The binder covered a surface formed by the target's partly hydrophobic N-terminal helix and the nearby strands and loops, an area dotted with arginines and lysines. The target was a nitroreductase family deazaflavin-dependent oxidoreductase from a Gammaproteobacteria bacterium. All structures and outcomes here were computed by structure prediction, and no binding was measured.

Target sequence: MNVYRLLKPVIRFFTSLHIKLYLKYDGKYLGSINGYPICLLTTIGRKTGLPRVIPLLTIPYEGNYILVASQGGAPVHPIWYLNTLQNPNIVLQIGAEKMEMIATELDYEQKANIWPMIVKAYPDYDAYKKRTDRDIPVLICKTVD

Starting binder, a 69-residue minibinder: SLEERLERLAAVYIALEIDLDEDPESDEAWERYFGSPAGSELGKFGNSPESREKLRRFTREYLELVEEP

Here is the predicted structure of the unmutated complex.
Amino acid sequence: MNVYRLLKPVIRFFTSLHIKLYLKYDGKYLGSINGYPICLLTTIGRKTGLPRVIPLLTIPYEGNYILVASQGGAPVHPIWYLNTLQNPNIVLQIGAEKMEMIATELDYEQKANIWPMIVKAYPDYDAYKKRTDRDIPVLICKTVD
Amino acid sequence: SLEERLERLAAVYIALEIDLDEDPESDEAWERYFGSPAGSELGKFGNSPESREKLRRFTREYLELVEEP
């Protein structure tokens, strides 16, 4: 029996509870890790066209927000990243604040310049990068003007 | 504390960035991920009576927070 197939319903259950708790209490519970916010990211599903919500770590940077599509070093991109390639319009909720933003992927040089700050904020990202041959996307989220 | 323990559990499933609506295209890749050293840490929650009891307690505590009036 594949362990992932056994754990997948459990992961879905806890993730859905996280979203419910976050929405009910405006991110009061499970709203940060190591001082960095956990946001609720809403993307438009690339196949369905419907909103999809996940909790995700974000790193505030120069008035904007960084998202790292590491998926723990998995060999495939997370679905939320693929959604942003098709439709970059997202909503980030941090605490009680909901922000309509555009998610834009950093190019190679931009990512290399910012990566040391990302690892300082969350050292596990460096371990995830070493675990995979996949080029981990880094996105910057900016408010819609 | 309960919040601290819940935060550690959340760090694991947030890192996986799993979409709540199942996406069949991801299942094969995730099977390969769980066969890796990193993925096996998450798998340990289901592999022993102690881990299953710990998960059961965390689940109960989590539901209490969600259902709190």

Each mutant carried binder substitutions made on the running best, initially the starting design.

## Mutant 1

With Glu31Trp, Gly43Val and Tyr62Lys installed, the design was predicted to be an inferior binder. It had no reliable pose and was dropped. Glu31 had formed a salt bridge with target Arg5, Gly43 had grazed target Val3, and Tyr62 had rested on target Phe14, Leu17, His18 and Leu30. Lysine probably suited that largely nonpolar patch poorly, though its effect was not isolated.

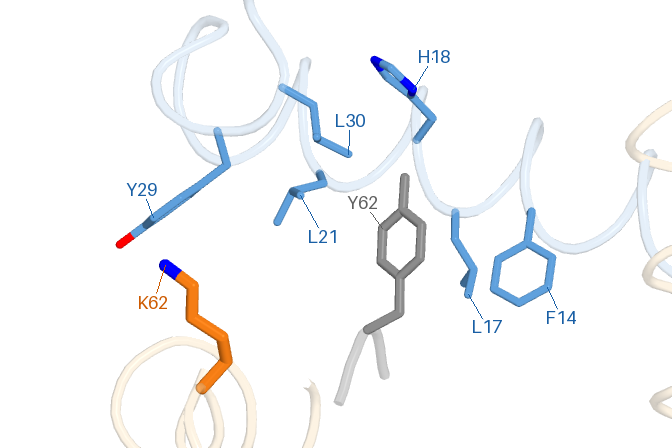
Tyr62Lys, laid onto the earlier pose near target Phe14, Leu17 and His18, with the old side chain gray, the new one orange and target residues blue. Here and below, any dashes link polar atoms that lie close in one sampled model; the text counts only contacts that most of the models share.

## Mutant 2

Versus the running best, Glu3Gln, Asp21Trp and Glu68Trp bound worse in the prediction. The mutant could not be placed with confidence and was discarded. Glu3 had made only glancing contact, and Glu68 a backbone hydrogen bond to target Tyr25. Asp21 had paired with target Arg52, a salt bridge tryptophan cannot form.

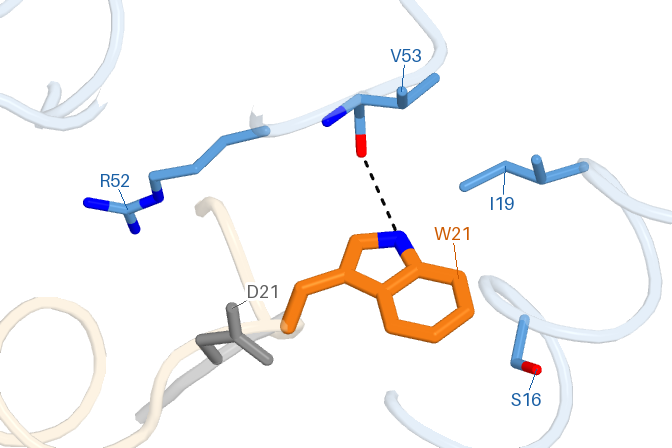
Asp21Trp beside target Ser16, Ile19, Arg52 and Val53.

## Mutant 3

Leu20Glu and Glu22Asp were expected to strengthen the complex. Position 20, in the binder's first loop, traded nonpolar contact with target Arg12, Thr15 and Ser16 for a salt bridge to target Arg52. Asp22 kept its predecessor's bridge to target Arg12 and added target Lys8, while binder Asp19 and Asp21 gained backbone hydrogen bonds to that arginine. A more acidic loop apparently suited these basic surroundings, and both substitutions were carried forward.

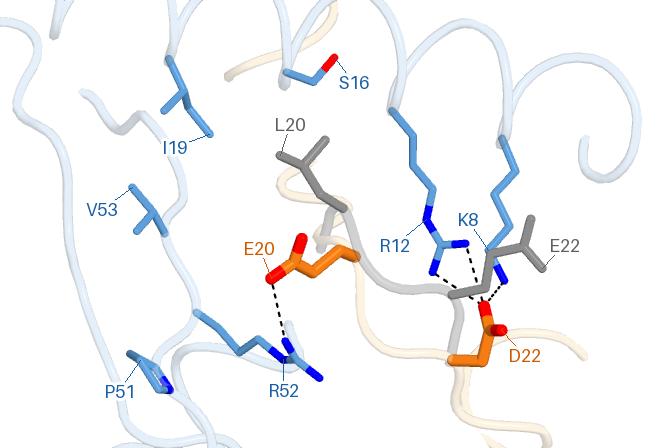
Leu20Glu and Glu22Asp with target Lys8, Arg12 and Arg52.

## Mutant 4

For the Glu17His, Ile18Asn and Trp30Tyr mutant, predicted binding was weaker than that of the running best. No dependable pose emerged, and it was set aside. Glu17 had hydrogen-bonded to target Ser70, Gln71 and Trp80, Ile18 had touched target Ile11, and Trp30 had covered target Tyr4, Gln71, Ala74 and Val76. Disturbing any of these could have been responsible.

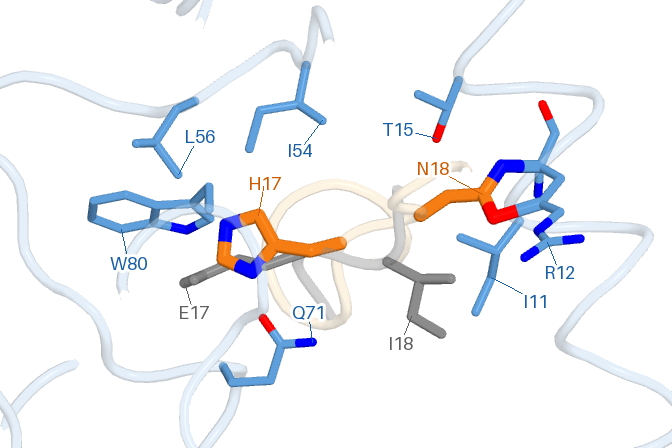
Glu17His and Ile18Asn near target Ile11, Gln71 and Trp80.

## Mutant 5

Carrying Tyr13Leu and Glu20Leu, the design was modelled as an inferior binder. It lacked a trustworthy pose and was not kept. Leucine could reproduce neither Tyr13's hydrogen bond to target His18 nor Glu20's bridge to target Arg52. Since the starting design had docked with Leu20, suspicion fell more on position 13.

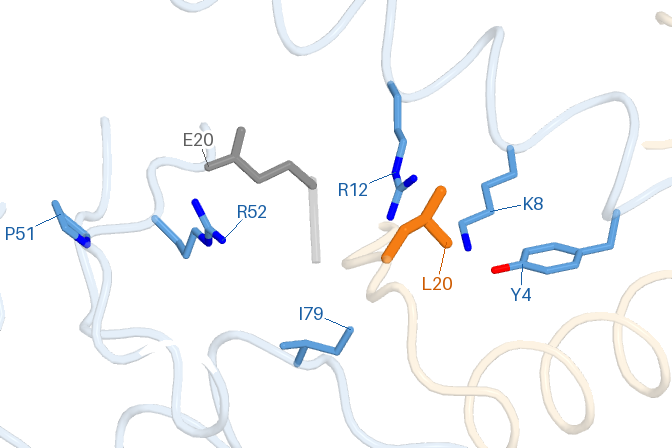
Glu20Leu, laid onto the earlier pose near target Lys8, Arg12 and Arg52.

## Mutant 6

Against the running best, Tyr33Phe, Asn47Ala and Pro69Leu were predicted to bind better. Phe33 lay on target Ala74 and Pro75 as tyrosine had, and Ala47 only brushed target Val3. At the C-terminus, where proline had skimmed target Lys24, Leu69 settled against target Leu21, Tyr25 and Tyr29 and made a backbone hydrogen bond to Tyr25. This hydrophobic contact was a plausible but unisolated source of the gain, and all three were kept.

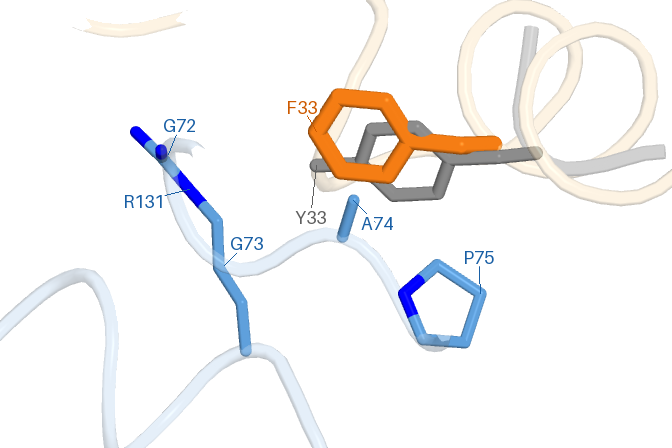
Tyr33Phe beside target Gly72, Gly73, Ala74, Pro75 and Arg131.

## Mutant 7

Ala10Arg, Phe33Met and Tyr62Phe were expected to weaken the complex. Arg10 reached target Leu30, but Met33 lost target Pro75 and Phe62 lost target Leu17. Binder Asp23 also released target Arg46, and binder Leu69 slipped off target Leu21. Thinner packing may have outweighed the new contact, and the running best stood.

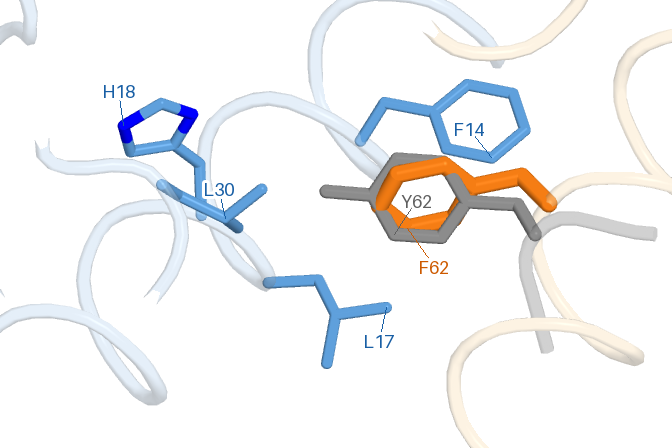
Tyr62Phe with target Phe14, Leu17, His18 and Leu30.

## Mutant 8

The computed binding of the Ala38Leu and Phe58Val mutant was about on par with that of the running best. Neither residue at position 38 held steady contact, and the smaller Val58 gave up phenylalanine's contact with target Phe14. Binder Tyr62 gained a hydrogen bond to the backbone of target His18, perhaps compensating. Neither substitution was adopted.

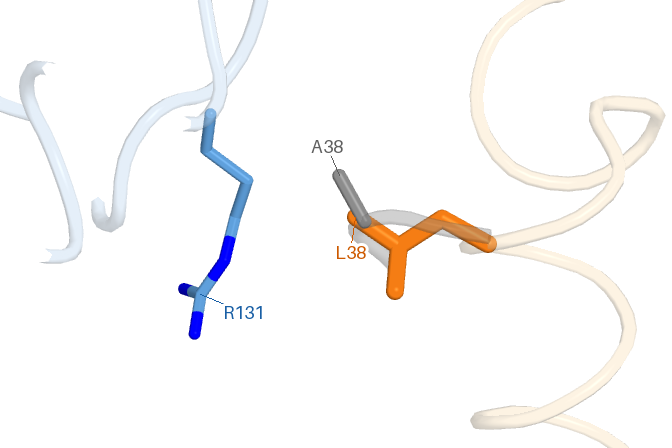
Ala38Leu near target Arg131.

## Mutant 9

With Val12Ala installed, the design was predicted to be a superior binder. Neither side chain touched the target consistently, and binder Asp19 lost contact with target Ile79, so the contacts did not explain the gain. Alanine's greater helix propensity may have steadied the binder's first helix. The substitution joined the running best.

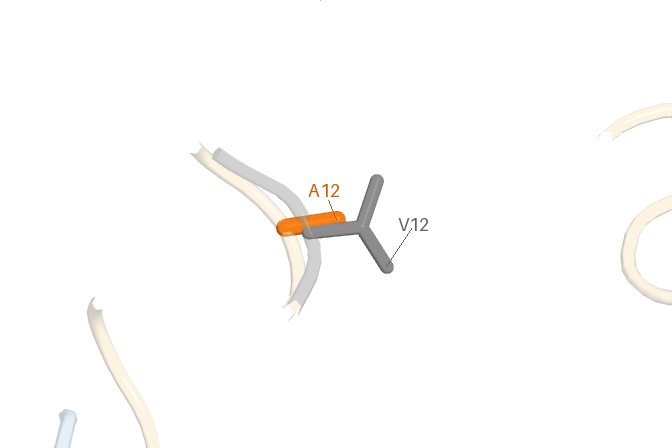
Val12Ala, with no target residue close enough to be drawn.

## Mutant 10

Versus the running best, Ile18Pro, Tyr62Phe and Val66Ile bound far worse in the model. Pro18 kept target Ile11 and added Thr15, Phe62 exchanged target Phe14 for Leu30, and Ile66 moved from target Leu21 to Leu17. The binder's first helix also lost target Tyr29, Leu30 and Ser32. Proline may have strained the loop, or the fourth helix may have seated differently. The mutant was dropped.

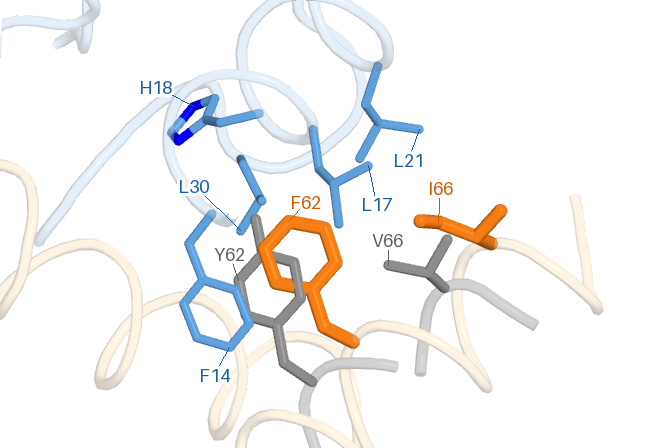
Tyr62Phe and Val66Ile with target Phe14, Leu17, Leu21 and Leu30.

## Mutant 11

Glu7Gln, Phe34Val and Leu63Trp were expected to weaken the complex. Gln7 only grazed target Ser32, which glutamate had rested against. Val34 still met target Tyr4, and bulky Trp63 contacted target Leu17 instead of Phe13. Binder Ile14 also lost target His18. The fit seemed to loosen in several places, and nothing was carried forward.

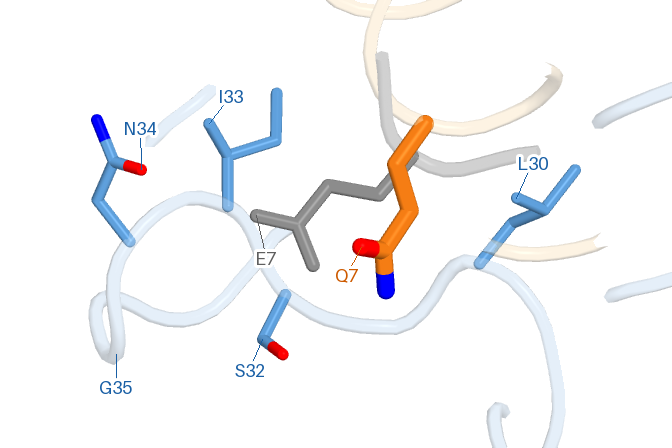
Glu7Gln near target Leu30, Ser32 and Ile33.

## Mutant 12

For the Pro24Glu, Ser26Leu and Lys44Pro mutant, predicted binding was far stronger than that of the running best. In the binder's second helix, Glu24 bridged to target Arg5 where proline had made no steady contact. Leu26 covered target Val76 and Ile79, whereas serine had scarcely reached the valine. Position 44 stayed clear of the target, while binder Glu41 gained a bridge to target Arg131. Added charge pairing and hydrophobic burial plausibly both helped, and all three were kept.

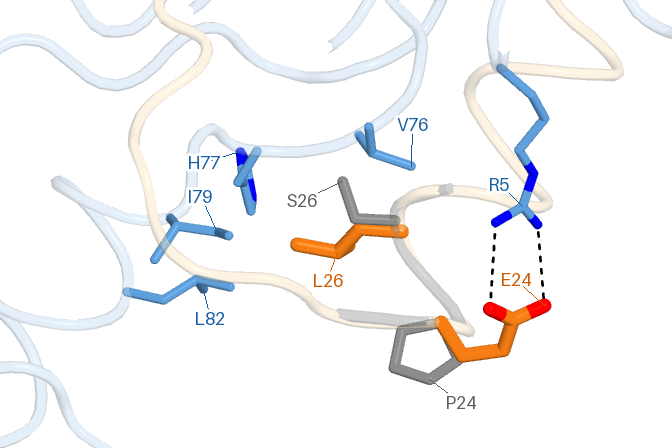
Ser26Leu and Pro24Glu with target Arg5, Val76 and Ile79.

## Mutant 13

With Glu17Ala, Glu31Val and Phe34Lys in place, the design was modelled as a far inferior binder. It had no credible pose and was discarded. Alanine could not sustain Glu17's hydrogen bonds to target Ser70, Gln71 and Trp80, nor valine Glu31's bridge to target Arg5. Lysine brought positive charge where Phe34 had met target Tyr4 and Leu7. Their separate costs remained unknown.

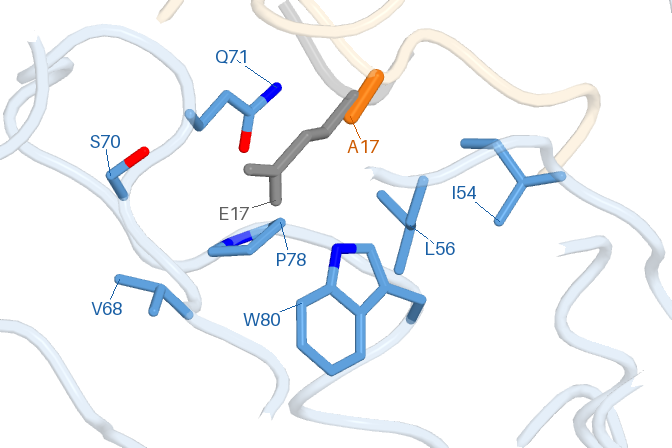
Glu17Ala with target Leu56, Ser70, Gln71, Pro78 and Trp80.

## Mutant 14

Compared with the running best, Ile14Tyr, Phe45Met and Tyr62Trp were predicted to bind far worse. The pose was too uncertain to read, and the mutant was dropped. Ile14 had fitted among target His18, Ile38 and Leu56, Phe45 against target Ile11 and Phe14, and Tyr62 against target Phe14 and Leu17. Larger rings at 14 and 62 may have crowded those sites.

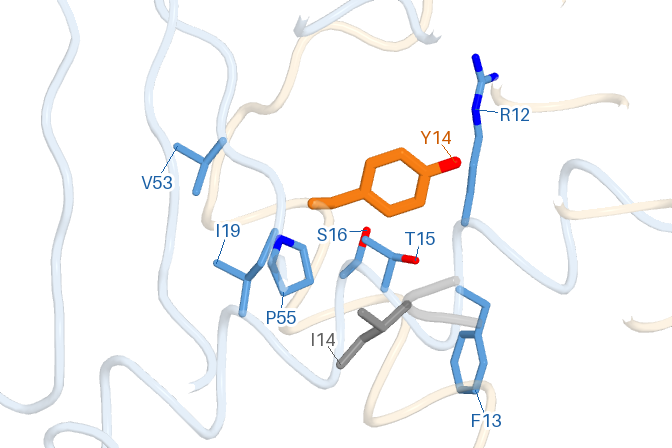
Ile14Tyr, laid onto the earlier pose near target Thr15, Ser16, Ile19 and Pro55.

## Mutant 15

Ala11Glu, Glu24Leu and Glu41Tyr were expected to weaken the complex greatly. Glu11 pressed a charge against target Ile33, which alanine had only brushed. Leu24 and Tyr41 forfeited the bridges to target Arg5 and Arg131, respectively, and binder Asp27 also let go of target Arg5. Lost charge pairing probably contributed, and the running best was unchanged.

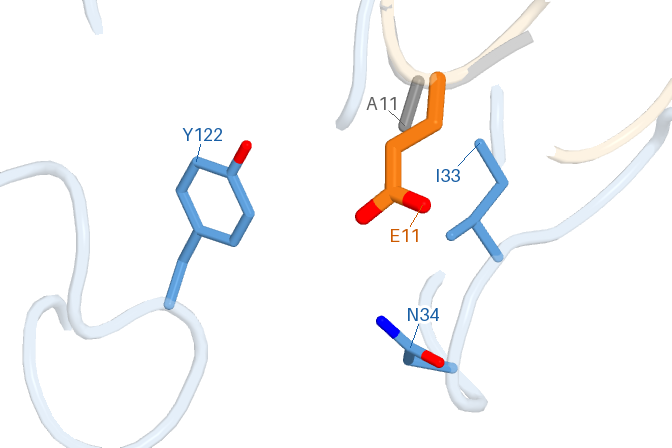
Ala11Glu near target Ile33, Asn34 and Tyr122.

## Mutant 16

The computed binding of the Tyr13Met mutant was far weaker than that of the running best. Methionine still touched target Phe14 and His18 but lost Thr15 and the hydrogen bond to His18. The start of the same binder helix also came away from target Tyr29 and Ser32. This lone substitution, which was not kept, suggested that tyrosine's ring and hydroxyl helped position the helix.

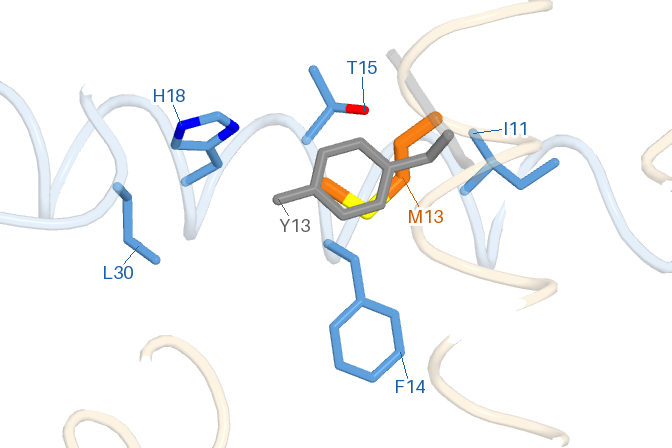
Tyr13Met with target Phe14, Thr15 and His18.

## Mutant 17

With Phe33Ile installed, the design was predicted to be a far inferior binder. Isoleucine kept target Ala74 and Pro75 but lost Arg131. The pose shifted, and the binder's first helix left target Tyr29 and Leu30. A branched side chain apparently could not replace a flat ring here, and Phe33 stayed.

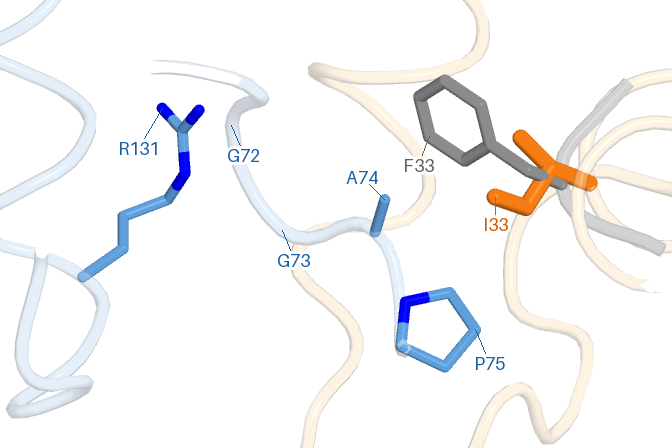
Phe33Ile beside target Ala74, Pro75 and Arg131.

## Overall best design

Mutant 12 was the overall best, with a confidently modelled interface and predicted binding far stronger than the starting design's. It carried Val12Ala, Leu20Glu, Glu22Asp, Pro24Glu, Ser26Leu, Tyr33Phe, Lys44Pro, Asn47Ala and Pro69Leu.

Final sequence: SLEERLERLAAAYIALEIDEDDDEELDEAWERFFGSPAGSELGPFGASPESREKLRRFTREYLELVEEL

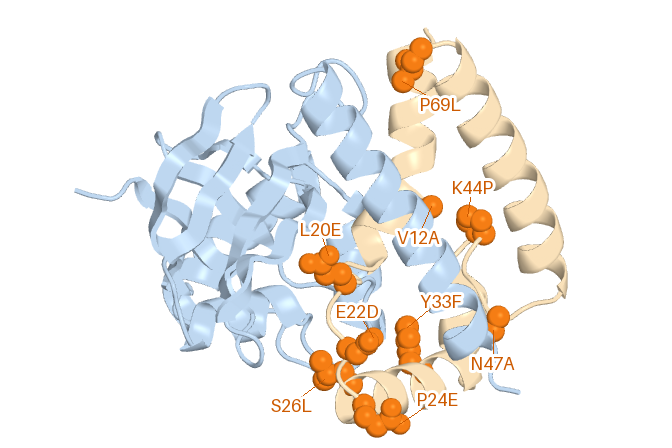
The whole final complex, with the target pale blue, the binder pale orange and side chains that differ from the start as orange spheres.

## What the target wanted

The clearest preferences in the predictions came from single substitutions. They favored binder Tyr13 over methionine against target Phe14, Thr15 and His18, and Phe33 over isoleucine against target Ala74, Pro75 and Arg131. Away from the interface, they favored alanine over valine at 12.

Evidence elsewhere came from combined substitutions and modelled contacts. The predictions favored acidic binder residues at 19 to 24, 27, 31 and 41, facing target Arg5, Lys8, Arg12, Arg46, Lys47, Arg52 and Arg131, with Glu17 hydrogen-bonding to target Ser70, Gln71 and Trp80. They also favored leucine at 26 and 69 to cover hydrophobic patches, isoleucine at 14 and 18, and the existing aromatics Trp30, Phe34 and Tyr62.

The changes to avoid, as far as the predictions showed, were removing carboxylates that faced the target's basic residues, placing charges against its nonpolar patches, enlarging closely fitted side chains, and giving up the rings at binder positions 13 and 33.